The starting design is a 125-residue nanobody modelled against a MaoC family dehydratase from Bacillus, whose sequence here may cover only one domain.

Target: MKTSEVSIIFHQTDVTEFMKVMSDPNPIYQSVEAAKNFGFKTMPLPPTMPLVAYKLLNLPWQLTEPILHRKQECSYHQTMYIGETYKAHIYLTEHTERKGFYLVKQSLVIVDMQGKLCFEGNYQIVCGGVI

Starting nanobody: DVQLVESGGGLVNPGGSLRLSCAASGRTDSIIAAGWFRQAPGKEREFVVAIMFLFGGDDAVSLEGRFTISRDNAKNTVYLQINSLRPEDTAVYYCASVGLYTTDGSGSLTFKSYWGQGTLVTVSS

Here is the predicted structure of the unmutated complex.
């Protein structure tokens, strides 16, 4: 099962608000000049920020109680940049029943406008059901 | 919007421990991260610890191991556990959060930060 694809942009003002609380002082998130001095094209997206896309996608499935998150893995395949457009969707890729519970894998996938993979966030979940 | 109220501050002895609470009200379902900051008299505000509220689990970032952040989602409350207290930990401690808003599903994001009024922690000598 998968969500519809959503276009997303992380604007500088939004990154700044997020970083007020998460407090990463790295200058590459604060100026284009600093980012270029470290070899980036422009200011890169902070590494935790792609996971926010989970909040933007409407899941066509529902996981039922009890819900236990076993494992989270993130893979970074290309640098993502502040102010650039990306496309995101979520897959539900595995569905295995074990002893009256379900083991599922839920994956956030973000690609650039050419369809090239940028980010993958994978979650292994034990739950009561999938509807 | 979101209102944050800190509690649990007070006078403690060196080497002791203290747990601060930050209760959130209002549009708490919009919150995606929370953190703790502190400001001692005559000093700039200093980052202490933060936690990101992820679908599938929470990630925490801490200044050092004496500070631990945790969350009780059912109570809309975030906690700061301070261990091995030192006189230099004396400060007003502030809770902060950031909320995520979308206007109509267009993929546009709006972030807004919120701050509490603070709770005073005094470590005696």
């Amino acid at each position: 099962m998968k969500t519809s694809e959503v276009s997303i942009i992380f604007h500088q003002t939004d990154v700044t608000e997020f970083m007020k609380v998460m407090s990463d002082p790295n200058p590459i998130y604060q100026s284009v000049e600093a980012a270029k001095n470290f070899g980036f094209k422009t200011m890169p997206l902070p590494p935790t920020m792609p996971l926010v896309a989970y909040k933007l996608l409407n899941l066509p499935w529902q996981l039922t109680e009890p819900i236990l998150h076993r494992k989270q893995e993130c893979s970074y395949h290309q640098t993502m940049y502040i102010g650039e457009t990306y496309k995101a969707h979520i897959y539900l890729t595995e569905h295995t029943e074990r002893k009256g519970f379900y083991l599922v894998k839920q994956s956030l996938v973000i690609v650039d406008m050419q369809g090239k993979l940028c980010f993958e966030g994978n979650y292994q979940i034990v739950c009561g059901g999938v509807i | 919007d979101v209102q944050l109220v800190e509690s649990g501050g007070g006078l403690v002895n060196p080497g002791g421990s203290l747990r601060l609470s930050c209760a959130a009200s209002g549009r708490t379902d919009s919150i995606i991260a929370a953190g703790w900051f502190r400001q001692a008299p005559g000093k700039e505000r200093e980052f202490v610890v933060a936690i990101m509220f992820l679908f599938g689990g929470d990630d925490a970032v801490s200044l050092e191991g004496r500070f631990t952040i945790s969350r009780d989602n059912a109570k809309n409350t975030v906690y700061l556990q301070i261990n091995s207290l030192r006189p230099e930990d004396t400060a007003v401690y502030y809770c902060a959060s950031v909320g995520l808003y979308t206007t109509d599903g267009s993929g546009s994001l709006t972030f807004k930060s919120y701050w509490g009024q603070g709770t005073l922690v005094t470590v005696s000598s």

Numbering runs sequentially along each chain and follows no antibody scheme. The structures and binding changes described here come from computation, not observation.

The nanobody sits mainly on target helices. In CDR3, Phe111 lies among target Asp14, Glu17, Phe18, Met49 and Val52, with a backbone hydrogen bond to Asp14, while Ser113 hydrogen-bonds to target Glu17. CDR1 and CDR2 cover target Phe18, Met22 and the stretch from Thr48 to Lys55, and framework residues Phe37 and Phe47 meet target Ser23. Each step is compared with the baseline, the best design up to that point.

## Step 1: Position 111

With p.Phe111Tyr, predicted binding is weaker. The original CDR3 ring touches target Phe18, Met49 and Val52, whereas the tyrosine variant cannot be placed reliably. The added hydroxyl probably suits these nonpolar neighbors poorly. The starting design remains the baseline.

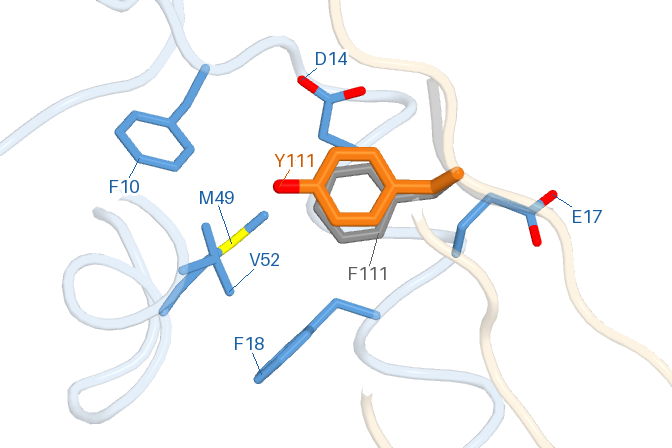
The p.Phe111Tyr site near target Asp14, Phe18, Met49 and Val52, with the old side chain gray, the new one orange and target residues blue. These views use one predicted model apiece and draw its polar contacts as dashes; only those that persist from model to model count as bonds in the text.

## Step 2: Positions 35 and 54

The pair p.Gly35Thr/p.Leu54Ile is computed to be unfavorable and is dropped. In the baseline, Gly35 of CDR1 grazes target Val21, and Leu54 of CDR2 rests on target Leu51. Both replacements branch close to the backbone and could cause crowding, but the variant's position is uncertain and neither can be singled out.

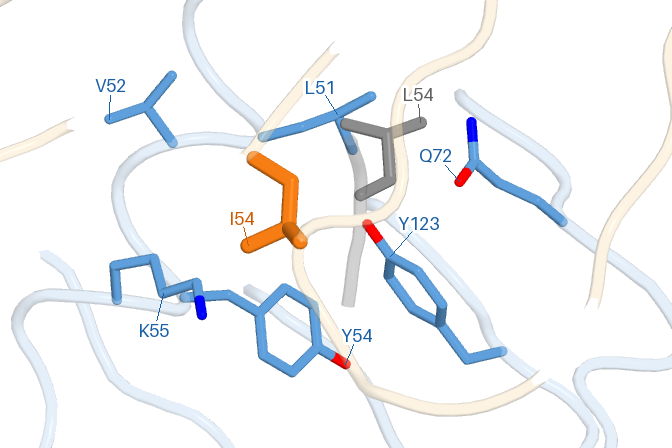
The p.Leu54Ile site with target Leu51, Val52, Tyr54 and Lys55.

## Step 3: Positions 54 and 111

Predicted affinity decreases sharply with p.Leu54Ile/p.Phe111Gln, so the baseline stands. No dependable arrangement of the complex emerges. A polar amide seems a poor replacement for the ring against target Phe18 and Met49, although the isoleucine may also disturb the contact with target Leu51.

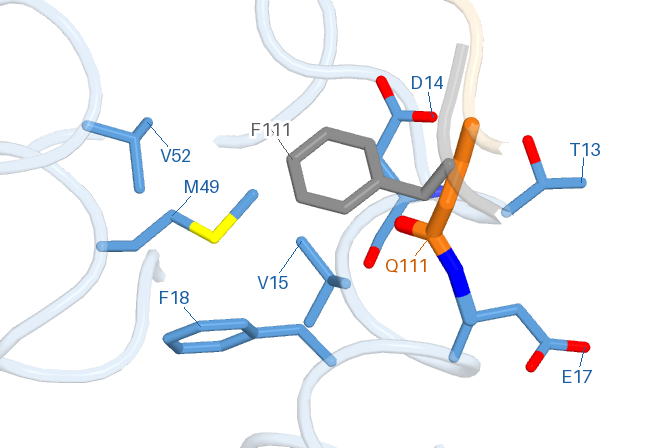
The p.Phe111Gln site with target Asp14, Glu17, Phe18, Met49 and Val52.

## Step 4: Position 32

The substitution p.Ile32Val is predicted to boost binding and enters the baseline. In CDR1, isoleucine touches target Phe18 and Lys55, while valine touches Val52 and Lys55. Binder Phe55 also reaches target Gln106, and binder Leu100 leaves target Lys55. The shorter, still hydrophobic side chain may let the loops settle more comfortably.

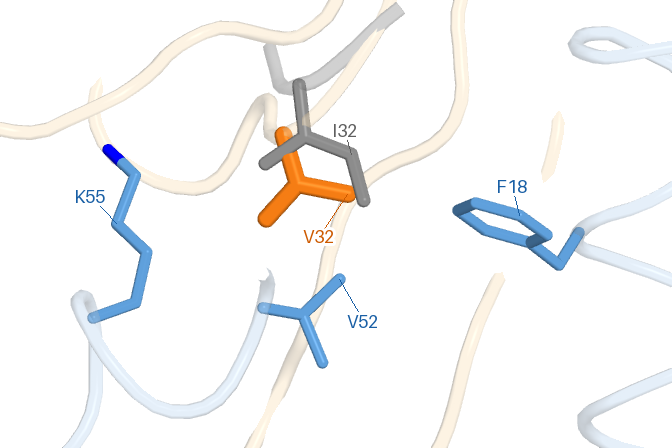
The p.Ile32Val site with target Phe18, Val52 and Lys55.

## Step 5: Positions 57 and 113

Predicted binding is much weaker for p.Gly57Asn/p.Ser113Tyr, which is discarded. Gly57 of CDR2 only brushes target His69, whereas Ser113 bonds to target Glu17 through both backbone and side chain. A bulky tyrosine could disrupt that close geometry, but the variant has no trustworthy placement to show it.

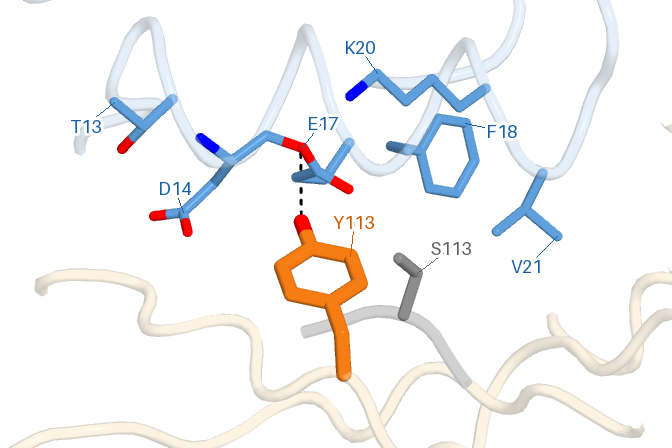
The p.Ser113Tyr site with target Glu17, Lys20 and Val21.

## Step 6: Position 111

For p.Phe111His, the computed effect is strongly unfavorable, and phenylalanine stays. Its ring contacts nonpolar target Phe10, Phe18, Met49 and Val52; with histidine, the model finds no convincing fit. Since histidine is aromatic but polar, a ring alone appears insufficient here.

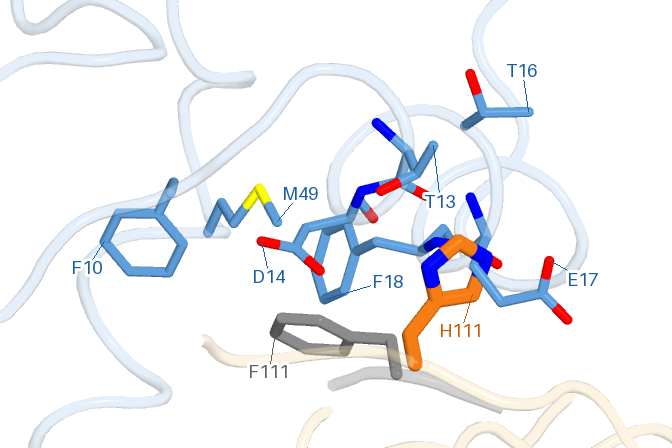
The p.Phe111His variant laid onto the baseline's pose, with target Phe10, Asp14, Phe18 and Met49.

## Step 7: Position 33

The substitution p.Ala33Val is predicted to diminish binding greatly and is not kept. Alanine in CDR1 lies against target Met22, and the valine variant lacks a well-defined position on the target. There is probably room for a methyl group and little more, even when the extra bulk is hydrophobic.

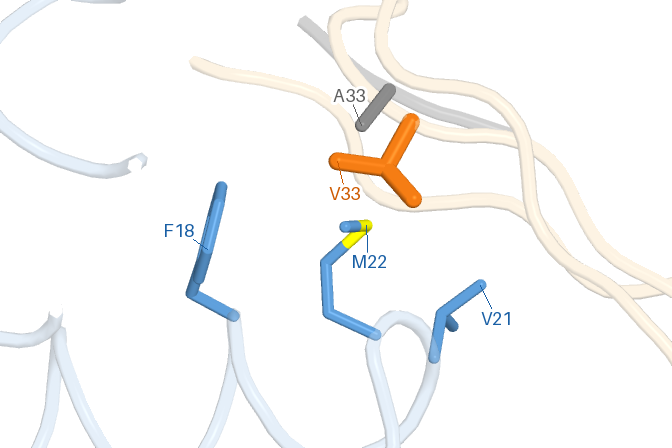
The p.Ala33Val site with target Phe18, Val21 and Met22.

## Step 8: Position 109

Predicted affinity is about the same with p.Leu109Arg, so leucine remains. This CDR3 leucine leans on target Phe10 and Leu56, while arginine merely skims Asp14 and Leu56. Binder Val32 gains a contact with target Phe18, possibly offsetting the loss. The site seems open enough to tolerate a charge.

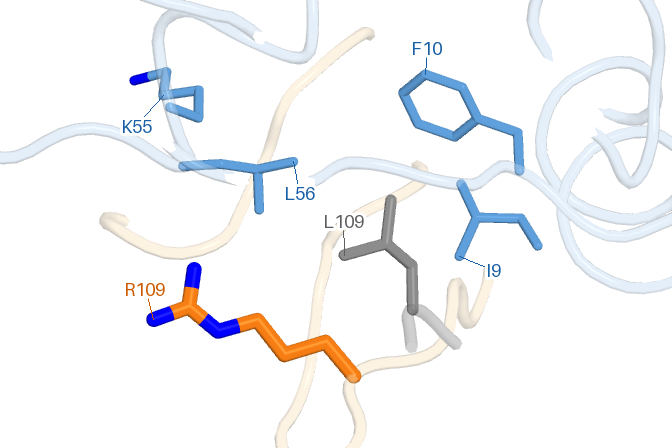
The p.Leu109Arg site with target Ile9, Phe10, Lys55 and Leu56.

## Step 9: Positions 35 and 55

With p.Gly35Thr/p.Phe55Tyr, predicted affinity decreases steeply, and both are dropped. Baseline Phe55 in CDR2 contacts target Tyr54, Leu59 and Gln106, but the variant's contacts cannot be read reliably. Threonine at binder position 35 has now appeared in two unfavorable pairs. That suggests limited space near target Val21, without clearing the tyrosine.

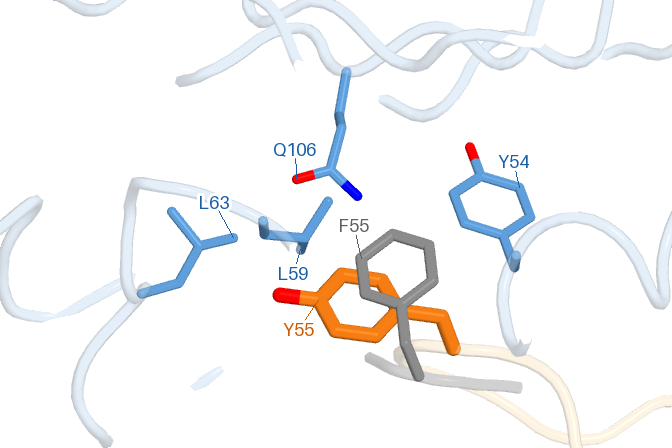
The p.Phe55Tyr site with target Tyr54, Leu59, Leu63 and Gln106.

## Step 10: Position 109

Predicted binding is stronger with p.Leu109Phe, which joins the baseline. Phenylalanine retains leucine's contacts with target Phe10 and Leu56 and adds Asp14, while binder Leu100 returns to target Lys55. A broad ring plausibly covers this patch more fully than either leucine or arginine.

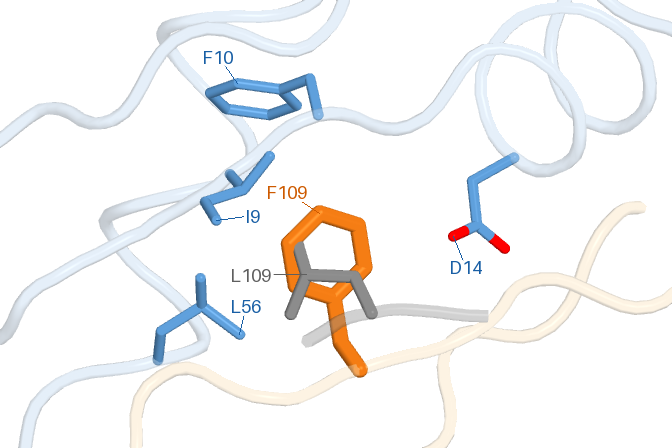
The p.Leu109Phe site with target Ile9, Phe10, Asp14 and Leu56.

## Step 11: Positions 58 and 111

The pair p.Asp58Asn/p.Phe111Leu is computed to be favorable, and both are carried forward. Asp58 in CDR2 has no stable target partner, whereas Asn58 forms a backbone-to-backbone hydrogen bond with target Ile67. Leu111 preserves the bond to target Asp14 and the packing on Phe18 and Met49, but gives up Glu17 and Val52.

Elsewhere, binder Leu54 gains target Tyr54 and Tyr123, binder Asp59 meets target His69, and binder Met52 leaves target Thr48. The credit cannot be divided, but position 111 evidently accepts a nonpolar side chain without a ring.

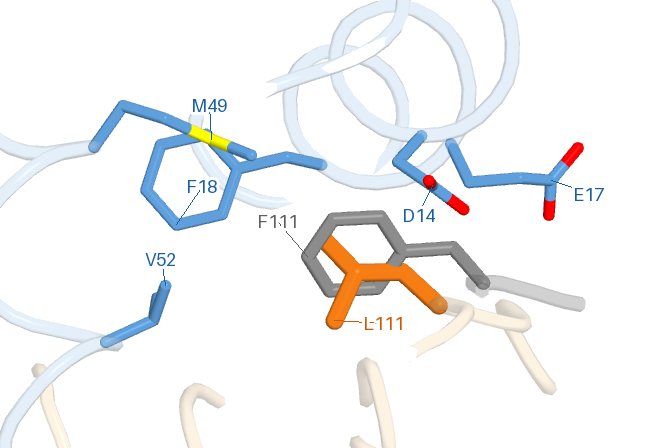
The p.Phe111Leu site with target Asp14, Glu17, Phe18, Met49 and Val52.

## Step 12: Positions 55 and 113

The pair p.Phe55Gly/p.Ser113Thr leaves predicted binding essentially unchanged and is not adopted. Removing the ring sacrifices packing on target Tyr54, Tyr123 and Ile125, and nearby contacts rearrange. Threonine keeps serine's hydrogen bonds to target Glu17 and adds one to that residue's backbone. A loss and a gain may cancel, or both may matter little.

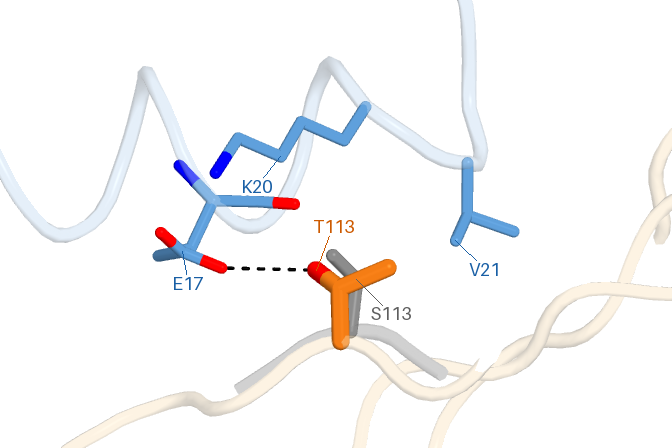
The p.Ser113Thr site with target Glu17, Lys20 and Val21.

## Step 13: Positions 107 and 109

Predicted binding is far weaker with p.Gly107Asp/p.Phe109Leu, so the baseline holds. In CDR3, Gly107 lightly touches target Val6, Ser7, Ile8 and Leu56, while aspartate presses on Ser7. Leu109 loses the ring's contact with target Asp14. Undoing step 10 probably costs something, and a charge in place of flexible glycine may cost more.

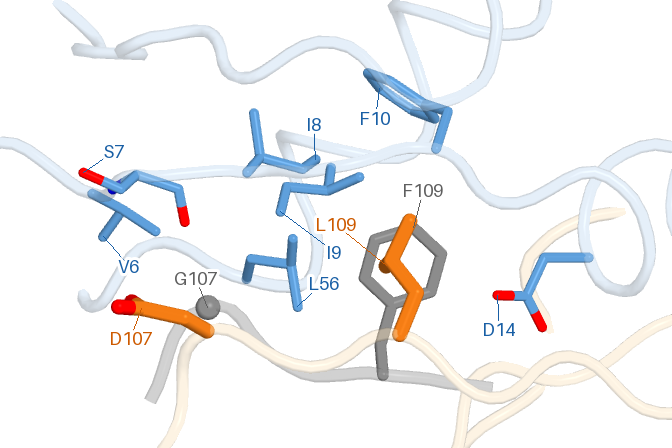
The p.Gly107Asp/p.Phe109Leu sites with target Ser7, Ile8, Phe10, Asp14 and Leu56.

## Step 14: Position 113

Introducing p.Ser113Pro causes a large decrease in predicted affinity, and serine is retained. Proline still touches target Glu17, but the hydrogen bonds and the contact with Lys20 vanish, and binder Val98 leaves target Phe18. Proline has neither a backbone NH nor a hydroxyl to offer the carboxylate, which likely explains the loss.

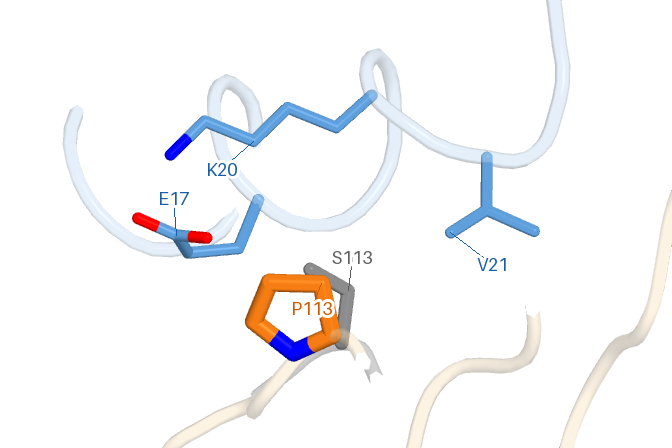
The p.Ser113Pro site with target Glu17, Lys20 and Val21.

## Step 15: Position 111

The substitution p.Leu111Asn is predicted to diminish binding and is set aside. Asparagine keeps the backbone bond to target Asp14 but loses leucine's packing on Phe18 and Met49. Binder Phe109 picks up Met49 and CDR2 contacts shift, apparently without compensating. Because the two side chains are similar in size, polarity is the likely problem.

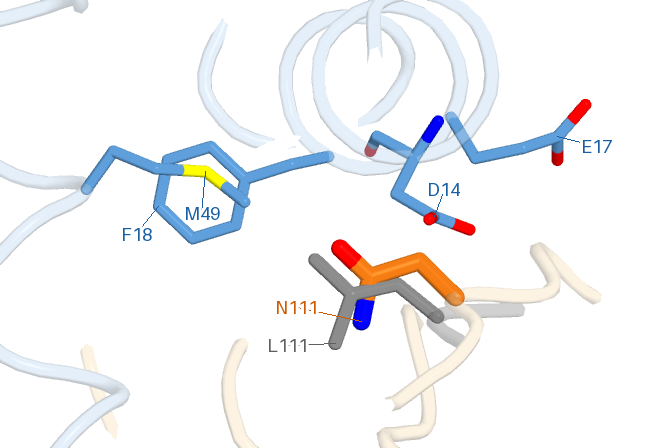
The p.Leu111Asn site with target Asp14, Glu17, Phe18 and Met49.

## Step 16: Positions 53 and 104

Predicted affinity increases with p.Phe53Leu/p.Asp104Gly, and this variant becomes the baseline. Position 53 in CDR2 only grazes target Lys55 with either side chain, and position 104 in CDR3 makes no lasting contact before or after. Binder Val98 even loses target Phe18. The contacts do not explain the gain.

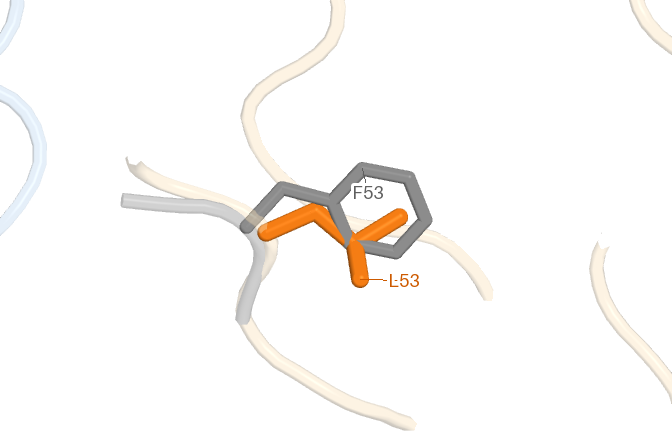
The p.Phe53Leu site, with no target residue close enough to be drawn.

## Step 17: Positions 97 and 106

With p.Ser97Gly/p.Ser106Glu, both in CDR3, predicted binding hardly changes, and the serines stay. Position 97 remains at the fringe of target Val21. Glutamate at 106 turns a glancing approach to target Val6 into packing, but gains no charged partner, which may be why little follows.

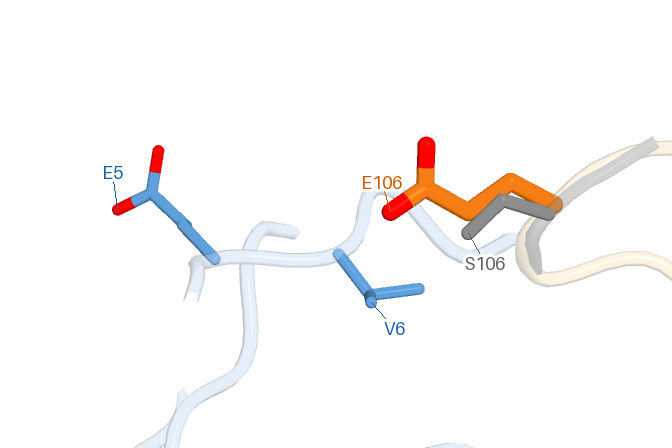
The p.Ser106Glu site with target Glu5 and Val6.

## Step 18: Position 57

On its own, p.Gly57Asn is computed to be roughly neutral and is not carried forward. Asparagine lies against target His69, which glycine only brushes. However, binder Gly56 loses its backbone hydrogen bond to His69, and binder Leu54 trades target Tyr54 and Tyr123 for Lys55. This tolerance points toward Tyr113 as the cause of the loss in step 5, although the baseline has since changed.

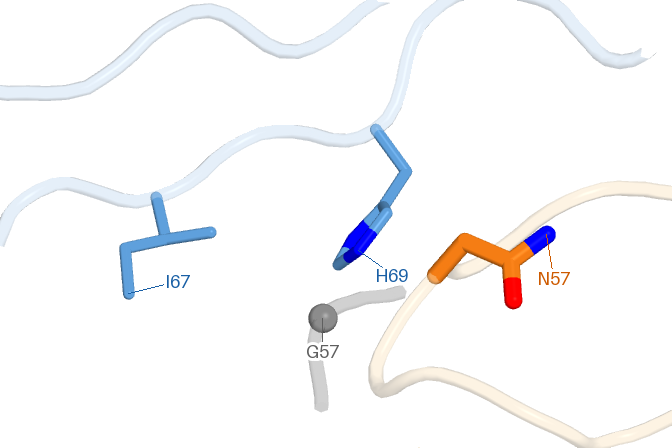
The p.Gly57Asn site with target Ile67 and His69.

## The resulting design

The best design is the one from step 16, carrying p.Ile32Val/p.Phe53Leu/p.Asp58Asn/p.Asp104Gly/p.Leu109Phe/p.Phe111Leu. Its predicted binding is much stronger than the starting design's, and its interface is modelled with confidence.

Final nanobody: DVQLVESGGGLVNPGGSLRLSCAASGRTDSIVAAGWFRQAPGKEREFVVAIMLLFGGNDAVSLEGRFTISRDNAKNTVYLQINSLRPEDTAVYYCASVGLYTTGGSGSFTLKSYWGQGTLVTVSS

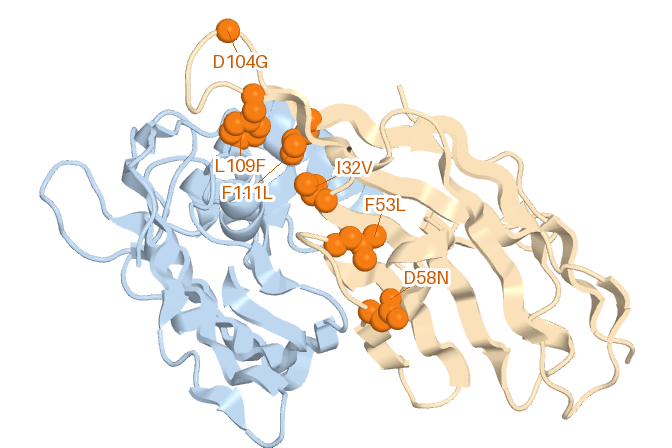
The whole final complex, with the target pale blue, the binder pale orange and side chains that differ from the start as orange spheres.

## What this target wants

The predictions favor closely fitted nonpolar side chains on the target's helices. Binder position 111 needs a hydrophobic residue, such as leucine or phenylalanine, against target Phe18, with its backbone bonded to Asp14. Phenylalanine is favored at binder 109 over target Phe10 and Leu56, valine at 32 beside target Val52 and Lys55, and alanine at 33 against target Met22.

Hydrogen bonds complete the modelled interface. Binder 113 suits a small hydroxyl-bearing residue with a free backbone NH for target Glu17. CDR2 bonds to target His69 through the Gly56 backbone and packs on target Leu51, Tyr54 and Tyr123 through Leu54.

The predictions argue against polar side chains at binder 111, extra bulk at 33 and proline at 113. Threonine at 35, isoleucine at 54, tyrosine at 55 or 113 and aspartate at 107 also call for caution, though each appears only in paired substitutions.